# Changing a Minibinder Against a Four-Helix Bundle

The target is a four-helix bundle protein from Flavobacteriaceae.

Target sequence: MTSAELEYRLIDFAVGCIKLTKTVVKSFAAEHMSGQLIRSSTSSALNYSESIGASSYRDYINKMQICLKELRESKTNLIIQSKSDFYEDNKATEYLIEEANELVKIFSKSIATSKQNNKKI

Starting binder: NPYEPAPDATIEEIEAIFRRLLADSGLSERAQELQLLAFEASAELGDARRFAADFADDYRRRHLGQ

The two are predicted to dock like this:
Amino acid sequence: MTSAELEYRLIDFAVGCIKLTKTVVKSFAAEHMSGQLIRSSTSSALNYSESIGASSYRDYINKMQICLKELRESKTNLIIQSKSDFYEDNKATEYLIEEANELVKIFSKSIATSKQNNKKI
Amino acid sequence: NPYEPAPDATIEEIEAIFRRLLADSGLSERAQELQLLAFEASAELGDARRFAADFADDYRRRHLGQ
């Protein structure tokens, strides 16, 4: 998977999260969690996009780590929403949880591989 | 802070400030479009001011990190 393909995948994930929030129940907790989800999911895409043009290895790793942090935050938020009956149908939420989990695995591995390769140089 | 709206700013005024920040951010056109979509969704939740403030704070960190 190319860096451009992964960037589009993160953008699609963020758009999916945004679309999900348009159907959330009208309560303080649901609206608050939805606002947090919009921020974390879009921030993950933003930080990855910036890592592609990073000025140094340290800058690259920092942006990748922030992306991973935001993906984990997004995943946890979606799991809480799923268990809290924020939606009439959890199908979209469950799909996004699965995608967030896969993205977390991808970034965890990529960061670990990059750190190991940097030690050889 | 040129990206901090007045306490009584309307959503339209907050959006104008946010669009200026996006233009100054150095983000690609696609990244800017995503952030504007996120702002609009946050506004529907009554959360536009917080979303814009969080983005401005992140912009400062990214700018200072260079």
């Amino acid at each position: 998977m190319t860096s451009a393909e992964l960037e589009y995948r993160l953008i699609d994930f963020a758009v999916g999260c945004i679309k999900l929030t348009k159907t959330v129940v009208k309560s303080f907790a649901a609206e608050h969690m939805s606002g947090q989800l919009i921020r974390s999911s879009t921030s993950s895409a933003l930080n990855y996009s910036e890592s592609i043009g990073a000025s140094s290895y340290r800058d690259y790793i920092n942006k990748m780590q922030i992306c991973l942090k935001e993906l984990r935050e997004s995943k946890t938020n979606l799991i809480i929403q799923s268990k809290s009956d924020f939606y009439e149908d959890n199908k979209a939420t469950e799909y996004l949880i699965e995608e967030a989990n896969e993205l977390v695995k991808i970034f965890s591995k990529s960061i670990a591989t990059s750190k190991q390769n940097n030690k050889k140089i | 802070n040129p990206y901090e709206p007045a306490p009584d700013a309307t959503i339209e005024e907050i959006e104008a400030i946010f669009r200026r920040l996006l233009a100054d951010s150095g983000l690609s056109e696609r990244a800017q479009e995503l952030q504007l979509l996120a702002f609009e969704a946050s506004a529907e939740l009554g959360d536009a001011r917080r979303f814009a403030a969080d983005f401005a704070d992140d912009y400062r960190r990214r700018h200072l990190g260079q």

All structures and binding effects here are computed, and would need confirmation by experiment.

## Round 1

The binder takes three changes: leucine 34 to phenylalanine, leucine 45 to phenylalanine and arginine 62 to lysine. Leu34, in helix 2, packs on target Ala14 and Thr42; Leu45, in a loop, rests on target Glu31 and Ser34; Arg62, in helix 3, forms a salt bridge with target Glu50.

This variant is predicted to bind far more weakly than the start. No reliable pose emerges, though crowding by a ring at 34 is one possible cause.

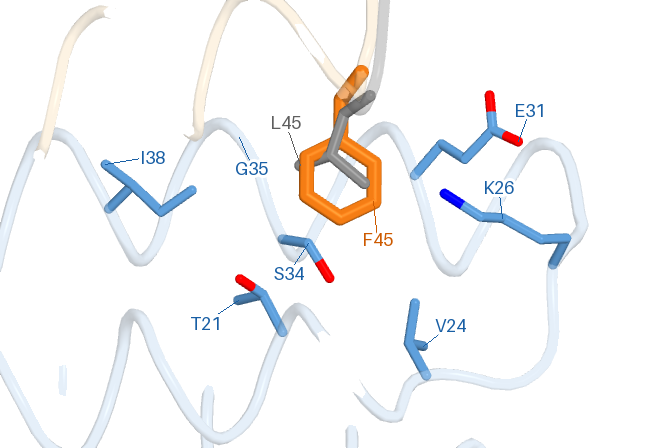
Leucine 45 to phenylalanine near target Glu31 and Ser34, with the old side chain gray, the new one orange and target residues blue. Each close-up shows one of several predicted models, with close polar atoms joined by dashes; the text goes by what most predictions agree on, which may be fewer bonds.

## Round 2

The changes are leucine 37 to isoleucine, leucine 45 to isoleucine, aspartate 47 to arginine and aspartate 58 to proline. Leu37 packs on target Ile18 and Leu45 on Glu31 and Ser34, while the aspartates graze target Gly35 and Arg39, respectively.

With these introduced, the modelled complex is much weaker. Ile45 keeps its contacts and Arg47 reaches target His32, but the binder shifts, Ile37 scarcely meets Ile18, and binder Leu34 loses target Ala14. Proline, lacking a backbone NH, may disrupt helix 3.

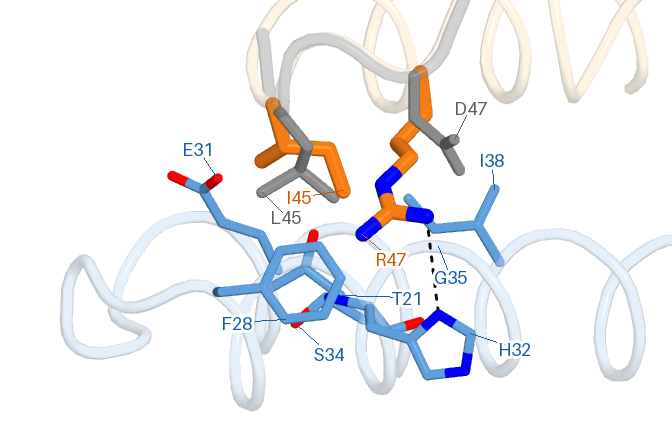
Leucine 45 to isoleucine and aspartate 47 to arginine, near target Glu31, His32 and Ser34.

## Round 3

This round changes glutamine 35 to leucine, aspartate 58 to serine and arginine 62 to threonine. Gln35 brushes target Thr42 and Leu46, Asp58 brushes Arg39, and Arg62 pairs with Glu50.

The predicted interaction is weakened. Leu35 packs on both target neighbors, but Ser58 makes no lasting contact and Thr62 gives up the salt bridge. The polar losses may outweigh the added packing.

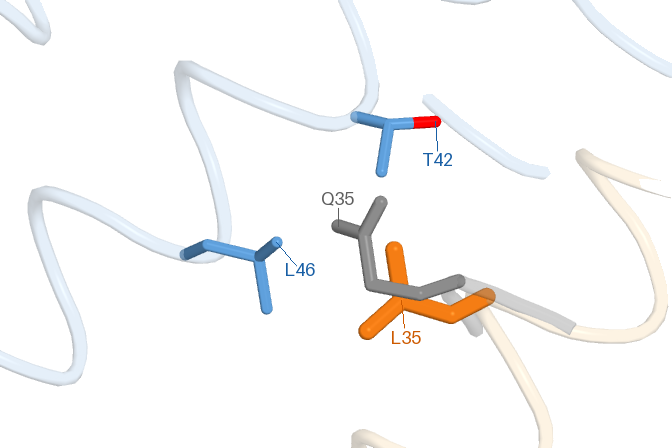
Glutamine 35 to leucine beside target Thr42 and Leu46.

## Round 4

Here the changes are leucine 34 to arginine, arginine 50 to lysine, phenylalanine 55 to leucine and arginine 62 to tyrosine. On the target, Leu34 contacts Ala14 and Thr42, Arg50 skims Gly35, Phe55 packs on Leu46, and Arg62 pairs with Glu50.

The modelled interface is plausibly much less stable, with no dependable pose. Arg34 is a likely contributor, since burying a charge on a largely nonpolar surface is costly.

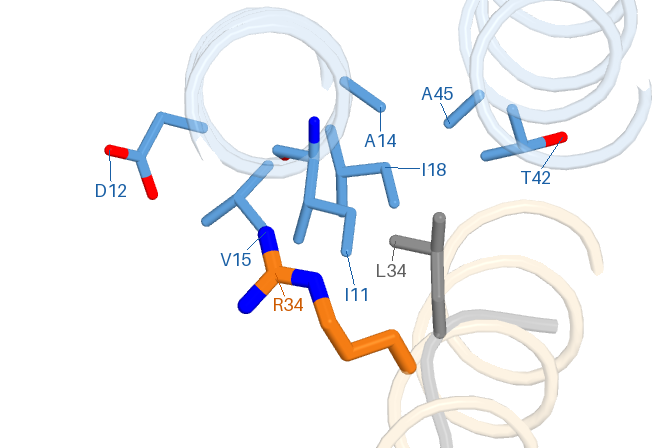
Leucine 34 to arginine, superimposed on the earlier pose, near target Ile11, Ala14 and Thr42.

## Round 5

The binder changes glutamine 35 to threonine, serine 42 to proline and leucine 45 to glutamine. Gln35 lightly touches target Thr42 and Leu46, Ser42 grazes Ile38, and Leu45 lies on Glu31 and Ser34.

The binder is now expected to bind much worse, and cannot be placed with confidence. Proline may distort helix 2, while glutamine makes a nonpolar contact polar.

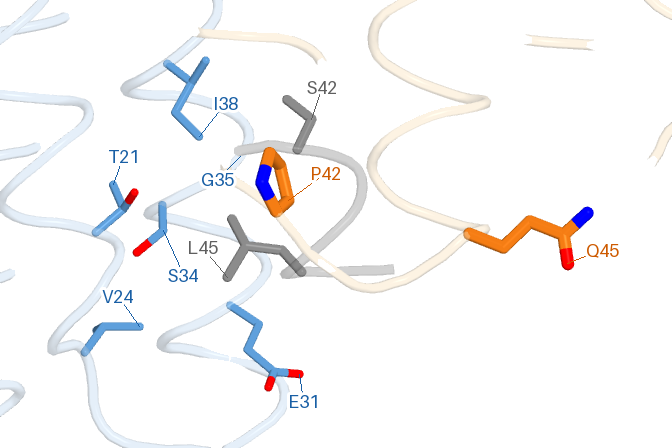
Leucine 45 to glutamine and serine 42 to proline, superimposed on the earlier pose, near target Ser34 and Ile38.

## Round 6

The changes are arginine 30 to lysine, leucine 37 to tyrosine and glutamate 44 to arginine, all in helix 2. Arg30 packs on target Tyr8 and Ile11, Leu37 packs on Ile18, and Glu44 forms a salt bridge with Lys22.

The prediction is essentially no change in binding. Lys30 and Tyr37 preserve the packing. New hydrogen bonds, from Tyr37 to target Lys22 and Arg44 to target Thr21, may offset the lost salt bridge. The start remains the best design so far.

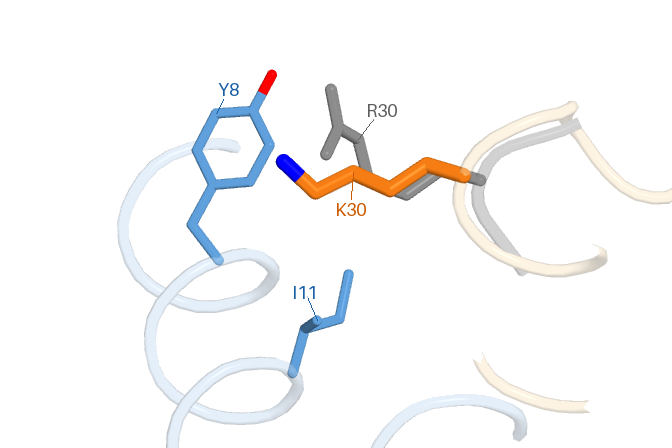
Arginine 30 to lysine beside target Tyr8 and Ile11.

## Round 7

This round changes leucine 45 to methionine and aspartate 54 to serine. Leu45 contacts target Glu31 and Ser34, and Asp54, in helix 3, lies against target Arg39.

The variant is the weaker predicted binder. Met45 keeps only Ser34, and Ser54 hardly reaches Arg39. Removing a negative charge beside that arginine may contribute.

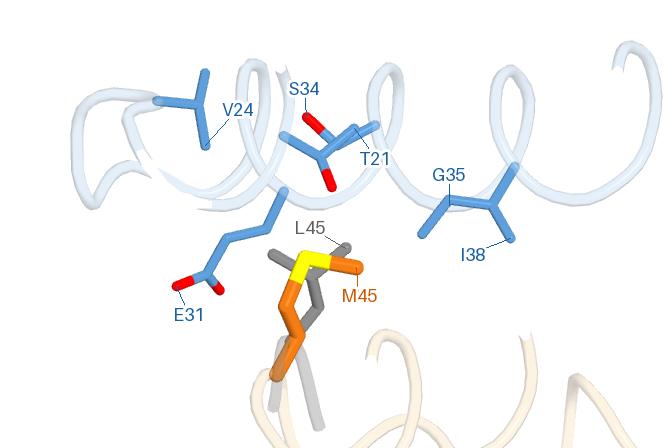
Leucine 45 to methionine near target Glu31 and Ser34.

## Round 8

The changes are alanine 31 to isoleucine, serine 42 to leucine and arginine 62 to threonine. Ala31, in helix 2, has no steady partner; Ser42 grazes target Ile38, and Arg62 pairs with target Glu50.

With these in place, the modelled complex is tighter, and all three carry forward. Ile31 packs on target Ile11, Ala45, Leu46 and Ser49, and Leu42 on Gly35 and Ile38. Binder Leu34 and Leu37 also gain target Ile11 and Val15, respectively. Thr62 loses contact, so the likely benefit comes from larger nonpolar side chains filling gaps along helix 2.

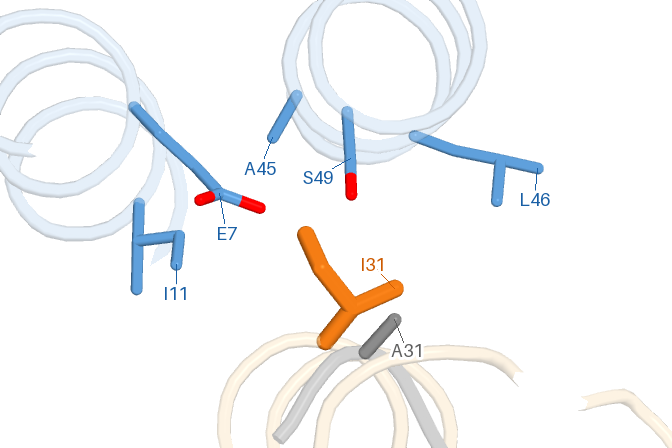
Alanine 31 to isoleucine among target Ile11, Ala45, Leu46 and Ser49.

## Round 9

The best design so far now changes leucine 27 to alanine, glutamine 35 to leucine and leucine 45 to isoleucine. Leu27, in a loop, packs on target Leu46; Gln35 brushes Thr42 and Leu46; Leu45 contacts Glu31 and Ser34.

The predicted interaction is preserved, and the changes are not kept. Ala27 loses contact and Ile45 retains only Glu31, while Leu35 packs on Thr42, perhaps compensating.

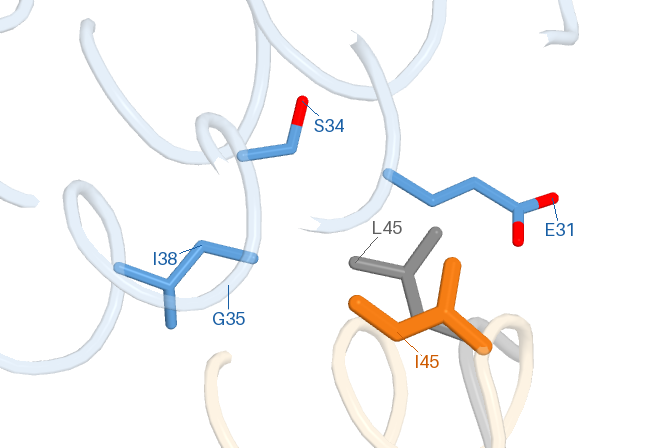
Leucine 45 to isoleucine near target Glu31 and Ser34.

## Round 10

The changes are isoleucine 31 to glutamate, leucine 42 to isoleucine, phenylalanine 51 to methionine and phenylalanine 55 to leucine. On the target, Ile31 sits between Ile11 and Leu46, Leu42 covers Gly35 and Ile38, and the phenylalanines contact Arg39 and Leu46, respectively.

The computed interface is plausibly far less stable, and no trustworthy pose appears. Glu31 would put a carboxylate in a mostly hydrophobic hollow, though the other changes may share responsibility.

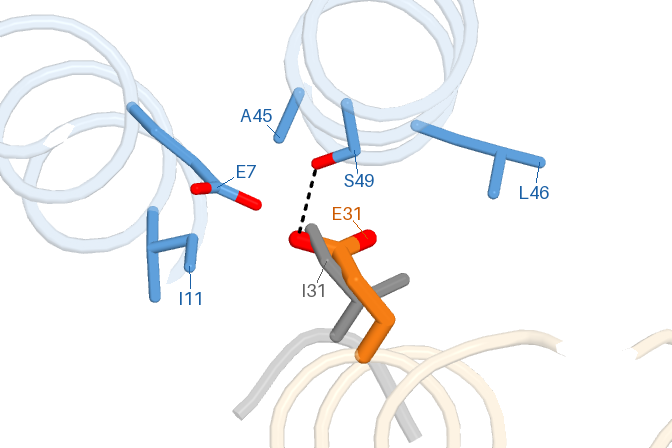
Isoleucine 31 to glutamate near target Glu7, Ile11 and Leu46.

## Round 11

This round changes leucine 27 to isoleucine, leucine 34 to isoleucine and leucine 45 to tyrosine. Leu27 contacts target Leu46; Leu34 contacts Ile11, Ala14 and Thr42; Leu45 contacts Glu31 and Ser34.

The binder is predicted to bind much worse. Ile27 holds its contact and Tyr45 adds a hydrogen bond to the backbone of target Thr21, but Ile34 loses Ala14. Binder Leu37 and Ala38 also lose target Val15 and Thr42, respectively. Isoleucine branches nearer the backbone than leucine, so shape probably matters at 34.

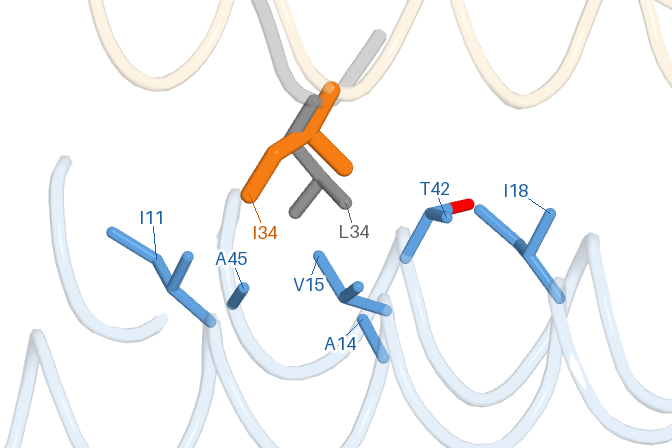
Leucine 34 to isoleucine near target Ile11, Ala14 and Thr42.

## Round 12

The changes are leucine 34 to glutamine and leucine 37 to lysine. Leu34 packs on target Ile11, Ala14 and Thr42, and Leu37 on Val15 and Ile18.

The prediction is a large loss of binding, without a credible pose. Both new side chains would probably shed water against this nonpolar stripe and gain little in return.

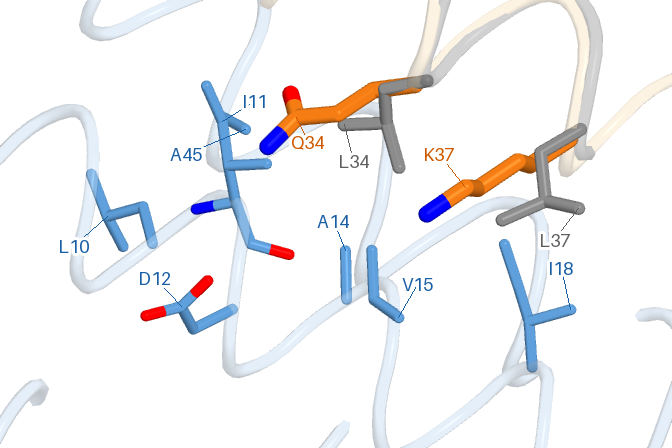
Leucine 34 to glutamine and leucine 37 to lysine, superimposed on the earlier pose, near target Ile11, Val15 and Ile18.

## Round 13

The binder changes serine 28 to asparagine, alanine 38 to serine and phenylalanine 55 to arginine. Ser28, in a loop, grazes target Glu7; Ala38, in helix 2, packs on Thr42; Phe55 packs on Leu46.

The variant is predicted to be neither stronger nor weaker, and is set aside. Asn28 hydrogen-bonds to target Glu7 and Ser49, and Ser38 to Thr42, perhaps balancing Arg55's scant contact with Leu46.

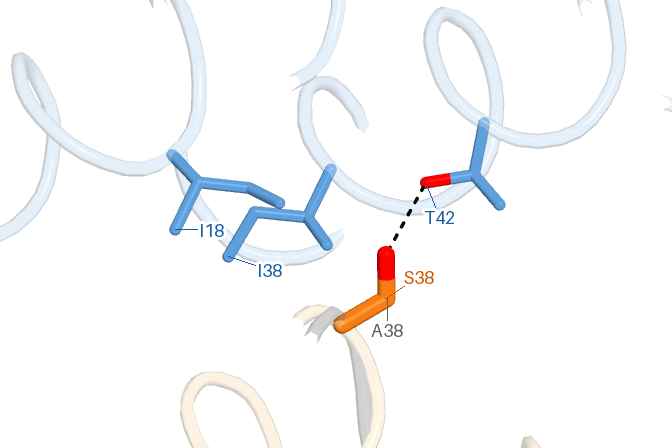
Alanine 38 to serine near target Ile38 and Thr42.

## Round 14

The changes are isoleucine 31 to lysine, leucine 42 to asparagine and arginine 50 to aspartate. Ile31 fills the hollow by target Ile11 and Leu46, Leu42 covers Gly35 and Ile38, and Arg50 lies near the like-charged target Arg39.

The modelled complex is far weaker, with no settled pose. Any relief of charge repulsion is probably overwhelmed by making both hydrophobic anchors polar.

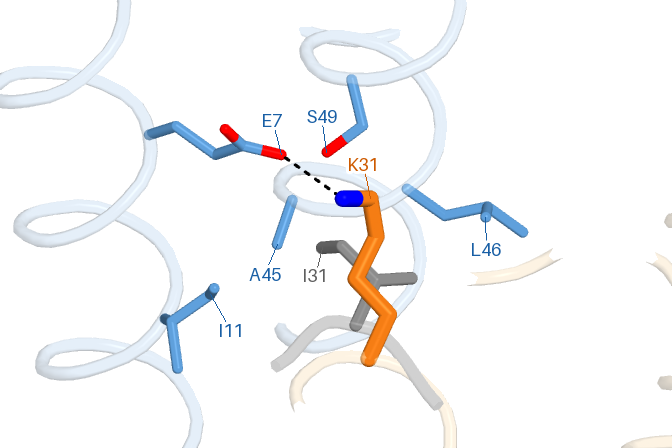
Isoleucine 31 to lysine near target Ile11, Ala45 and Leu46.

## Round 15

This round changes leucine 37 to glutamate, leucine 42 to glutamine, aspartate 54 to alanine and alanine 56 to valine. Leu37 packs on target Val15 and Ile18, and Leu42 on Gly35 and Ile38; Asp54 and Ala56 have no steady partners.

The predicted interaction is weakened. Glu37 loses Val15, while Gln42 keeps Ile38 and hydrogen-bonds to the backbone of Gly35. Ala54 and Val56 make no lasting contact. Polar bonding apparently fails to replace the leucines' hydrophobic packing.

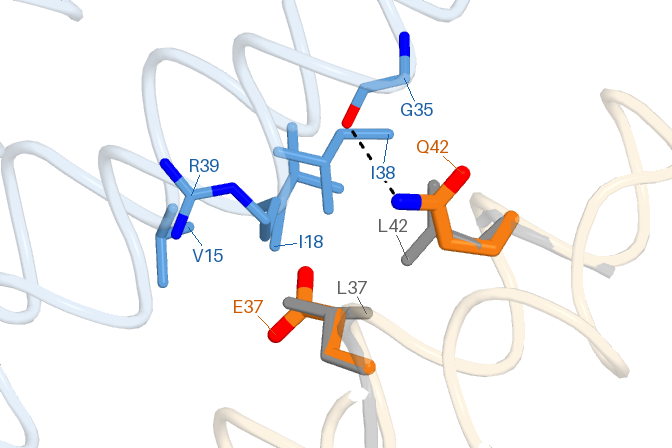
Leucine 42 to glutamine and leucine 37 to glutamate, near target Val15, Ile18, Gly35 and Ile38.

## Round 16

The changes, both in helix 3, are phenylalanine 51 to arginine and tyrosine 59 to valine. Phe51 packs on target Arg39, and Tyr59 has no steady target contact.

The modelled interface is plausibly more stable, making this the best design so far. Arg51 only skims target Glu31, His32 and Gly35, and Val59 has no steady partner, so direct contacts explain little. The benefit may be indirect: the backbone of binder Gly46 now hydrogen-bonds to target Glu31, and binder His63 engages target Leu46 and Glu50.

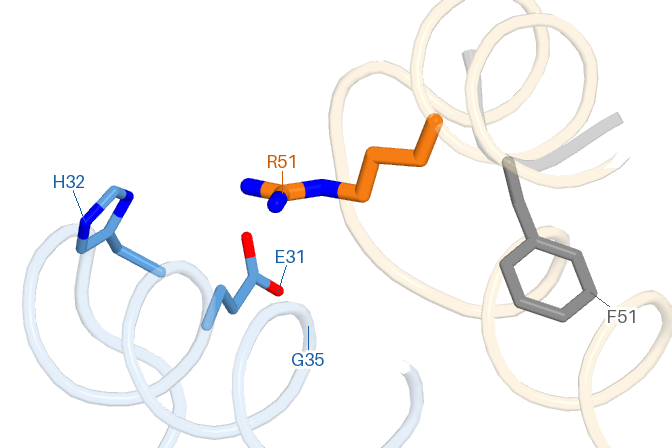
Phenylalanine 51 to arginine, with the two designs superimposed, near target Glu31, His32 and Gly35.

## Round 17

The changes are arginine 30 to proline, glutamine 35 to leucine, phenylalanine 55 to tyrosine and histidine 63 to valine. On the target, Arg30 packs on Tyr8, Gln35 brushes Thr42 and Leu46, Phe55 now lies on Arg39, and His63 contacts Leu46 and hydrogen-bonds to Glu50.

The binder is expected to bind better, and all four carry forward. Pro30 keeps Tyr8, and sits near the start of helix 2, where proline is usually tolerated. Tyr55 keeps Arg39 and hydrogen-bonds to Thr42, while Leu35 and binder Thr62 pack on Leu46. Together these plausibly outweigh Val63's lost hydrogen bond.

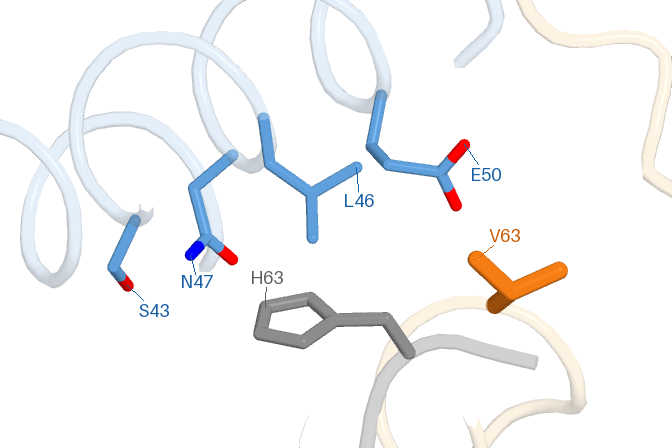
Histidine 63 to valine near target Leu46 and Glu50.

## Round 18

This round changes glycine 46 to lysine and aspartate 58 to tryptophan. The backbone of Gly46, in a loop, hydrogen-bonds to target Glu31, and Asp58 grazes target Arg39.

The prediction is a large loss of binding. Neither new residue holds a contact, and the pose shifts: the binder's N-terminal segment meets the target, while Leu27 and Leu35 leave target Leu46. The loop may need glycine's backbone freedom, or tryptophan may be too bulky.

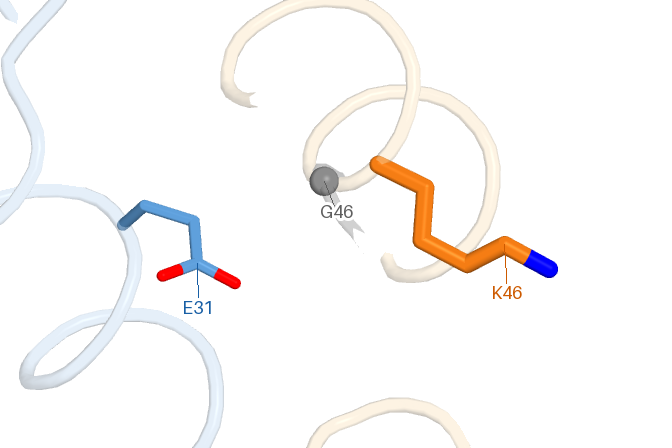
Glycine 46 to lysine near target Glu31.

## Round 19

The changes are proline 30 to glycine and leucine 45 to phenylalanine. Pro30 packs on target Tyr8, and Leu45 on target Ser34.

The variant is predicted to bind about as well as the best design so far, and is not kept. Gly30 loses Tyr8, while Phe45 spreads over target Ser34, Gly35 and Ile38, possibly compensating. The ring fits here, suggesting it was not the main problem in round 1.

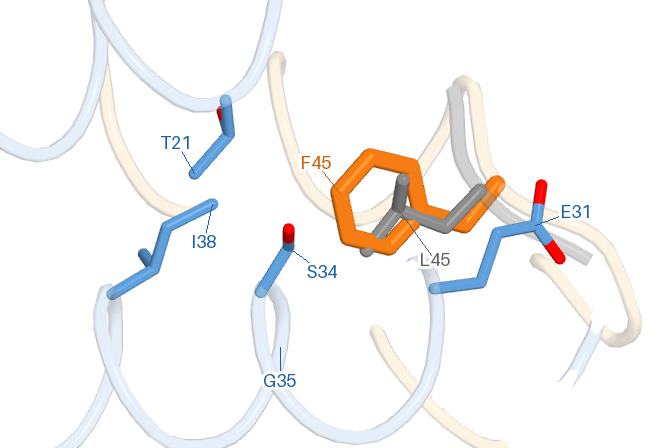
Leucine 45 to phenylalanine near target Ser34, Gly35 and Ile38.

## What the target wants from a binder

The best design overall comes from round 17, retains the changes of rounds 8 and 16, and is predicted to bind far better than the start.

Final sequence: NPYEPAPDATIEEIEAIFRRLLADSGLSEPIQELLLLAFEALAELGDARRRAADYADDVRRTVLGQ

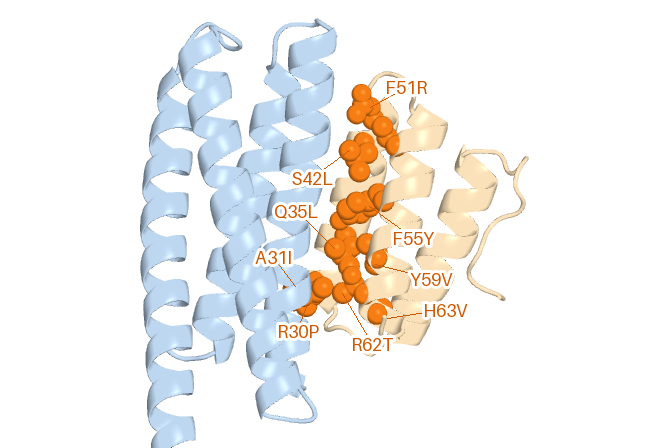
The whole final complex, with the target pale blue, the binder pale orange and side chains that differ from the start as orange spheres.

The predictions favor a hydrophobic face along binder helix 2. Ile31 fills the hollow by target Ile11, Ala45 and Ser49; Leu34 meets Ile11, Ala14 and Thr42; Leu37 covers Ile18; and Leu42 covers Gly35 and Ile38. Binder Leu27, Leu35, Val59 and Thr62 gather around target Leu46, and a small residue at 38 fits against target Thr42.

Around this core, the favored design pairs binder Glu44 with target Lys22, the Gly46 backbone with Glu31, and Tyr55 with Arg39 and Thr42. Binder positions 30 and 45 accept some variety, and the starting salt bridge to target Glu50 appears dispensable.

The predictions disfavor every tested replacement of Leu34, charges at 31 or 37, polar residues in place of Leu42, and proline at 42 or 58. Because the changes always come in groups, these preferences remain inferences about individual positions.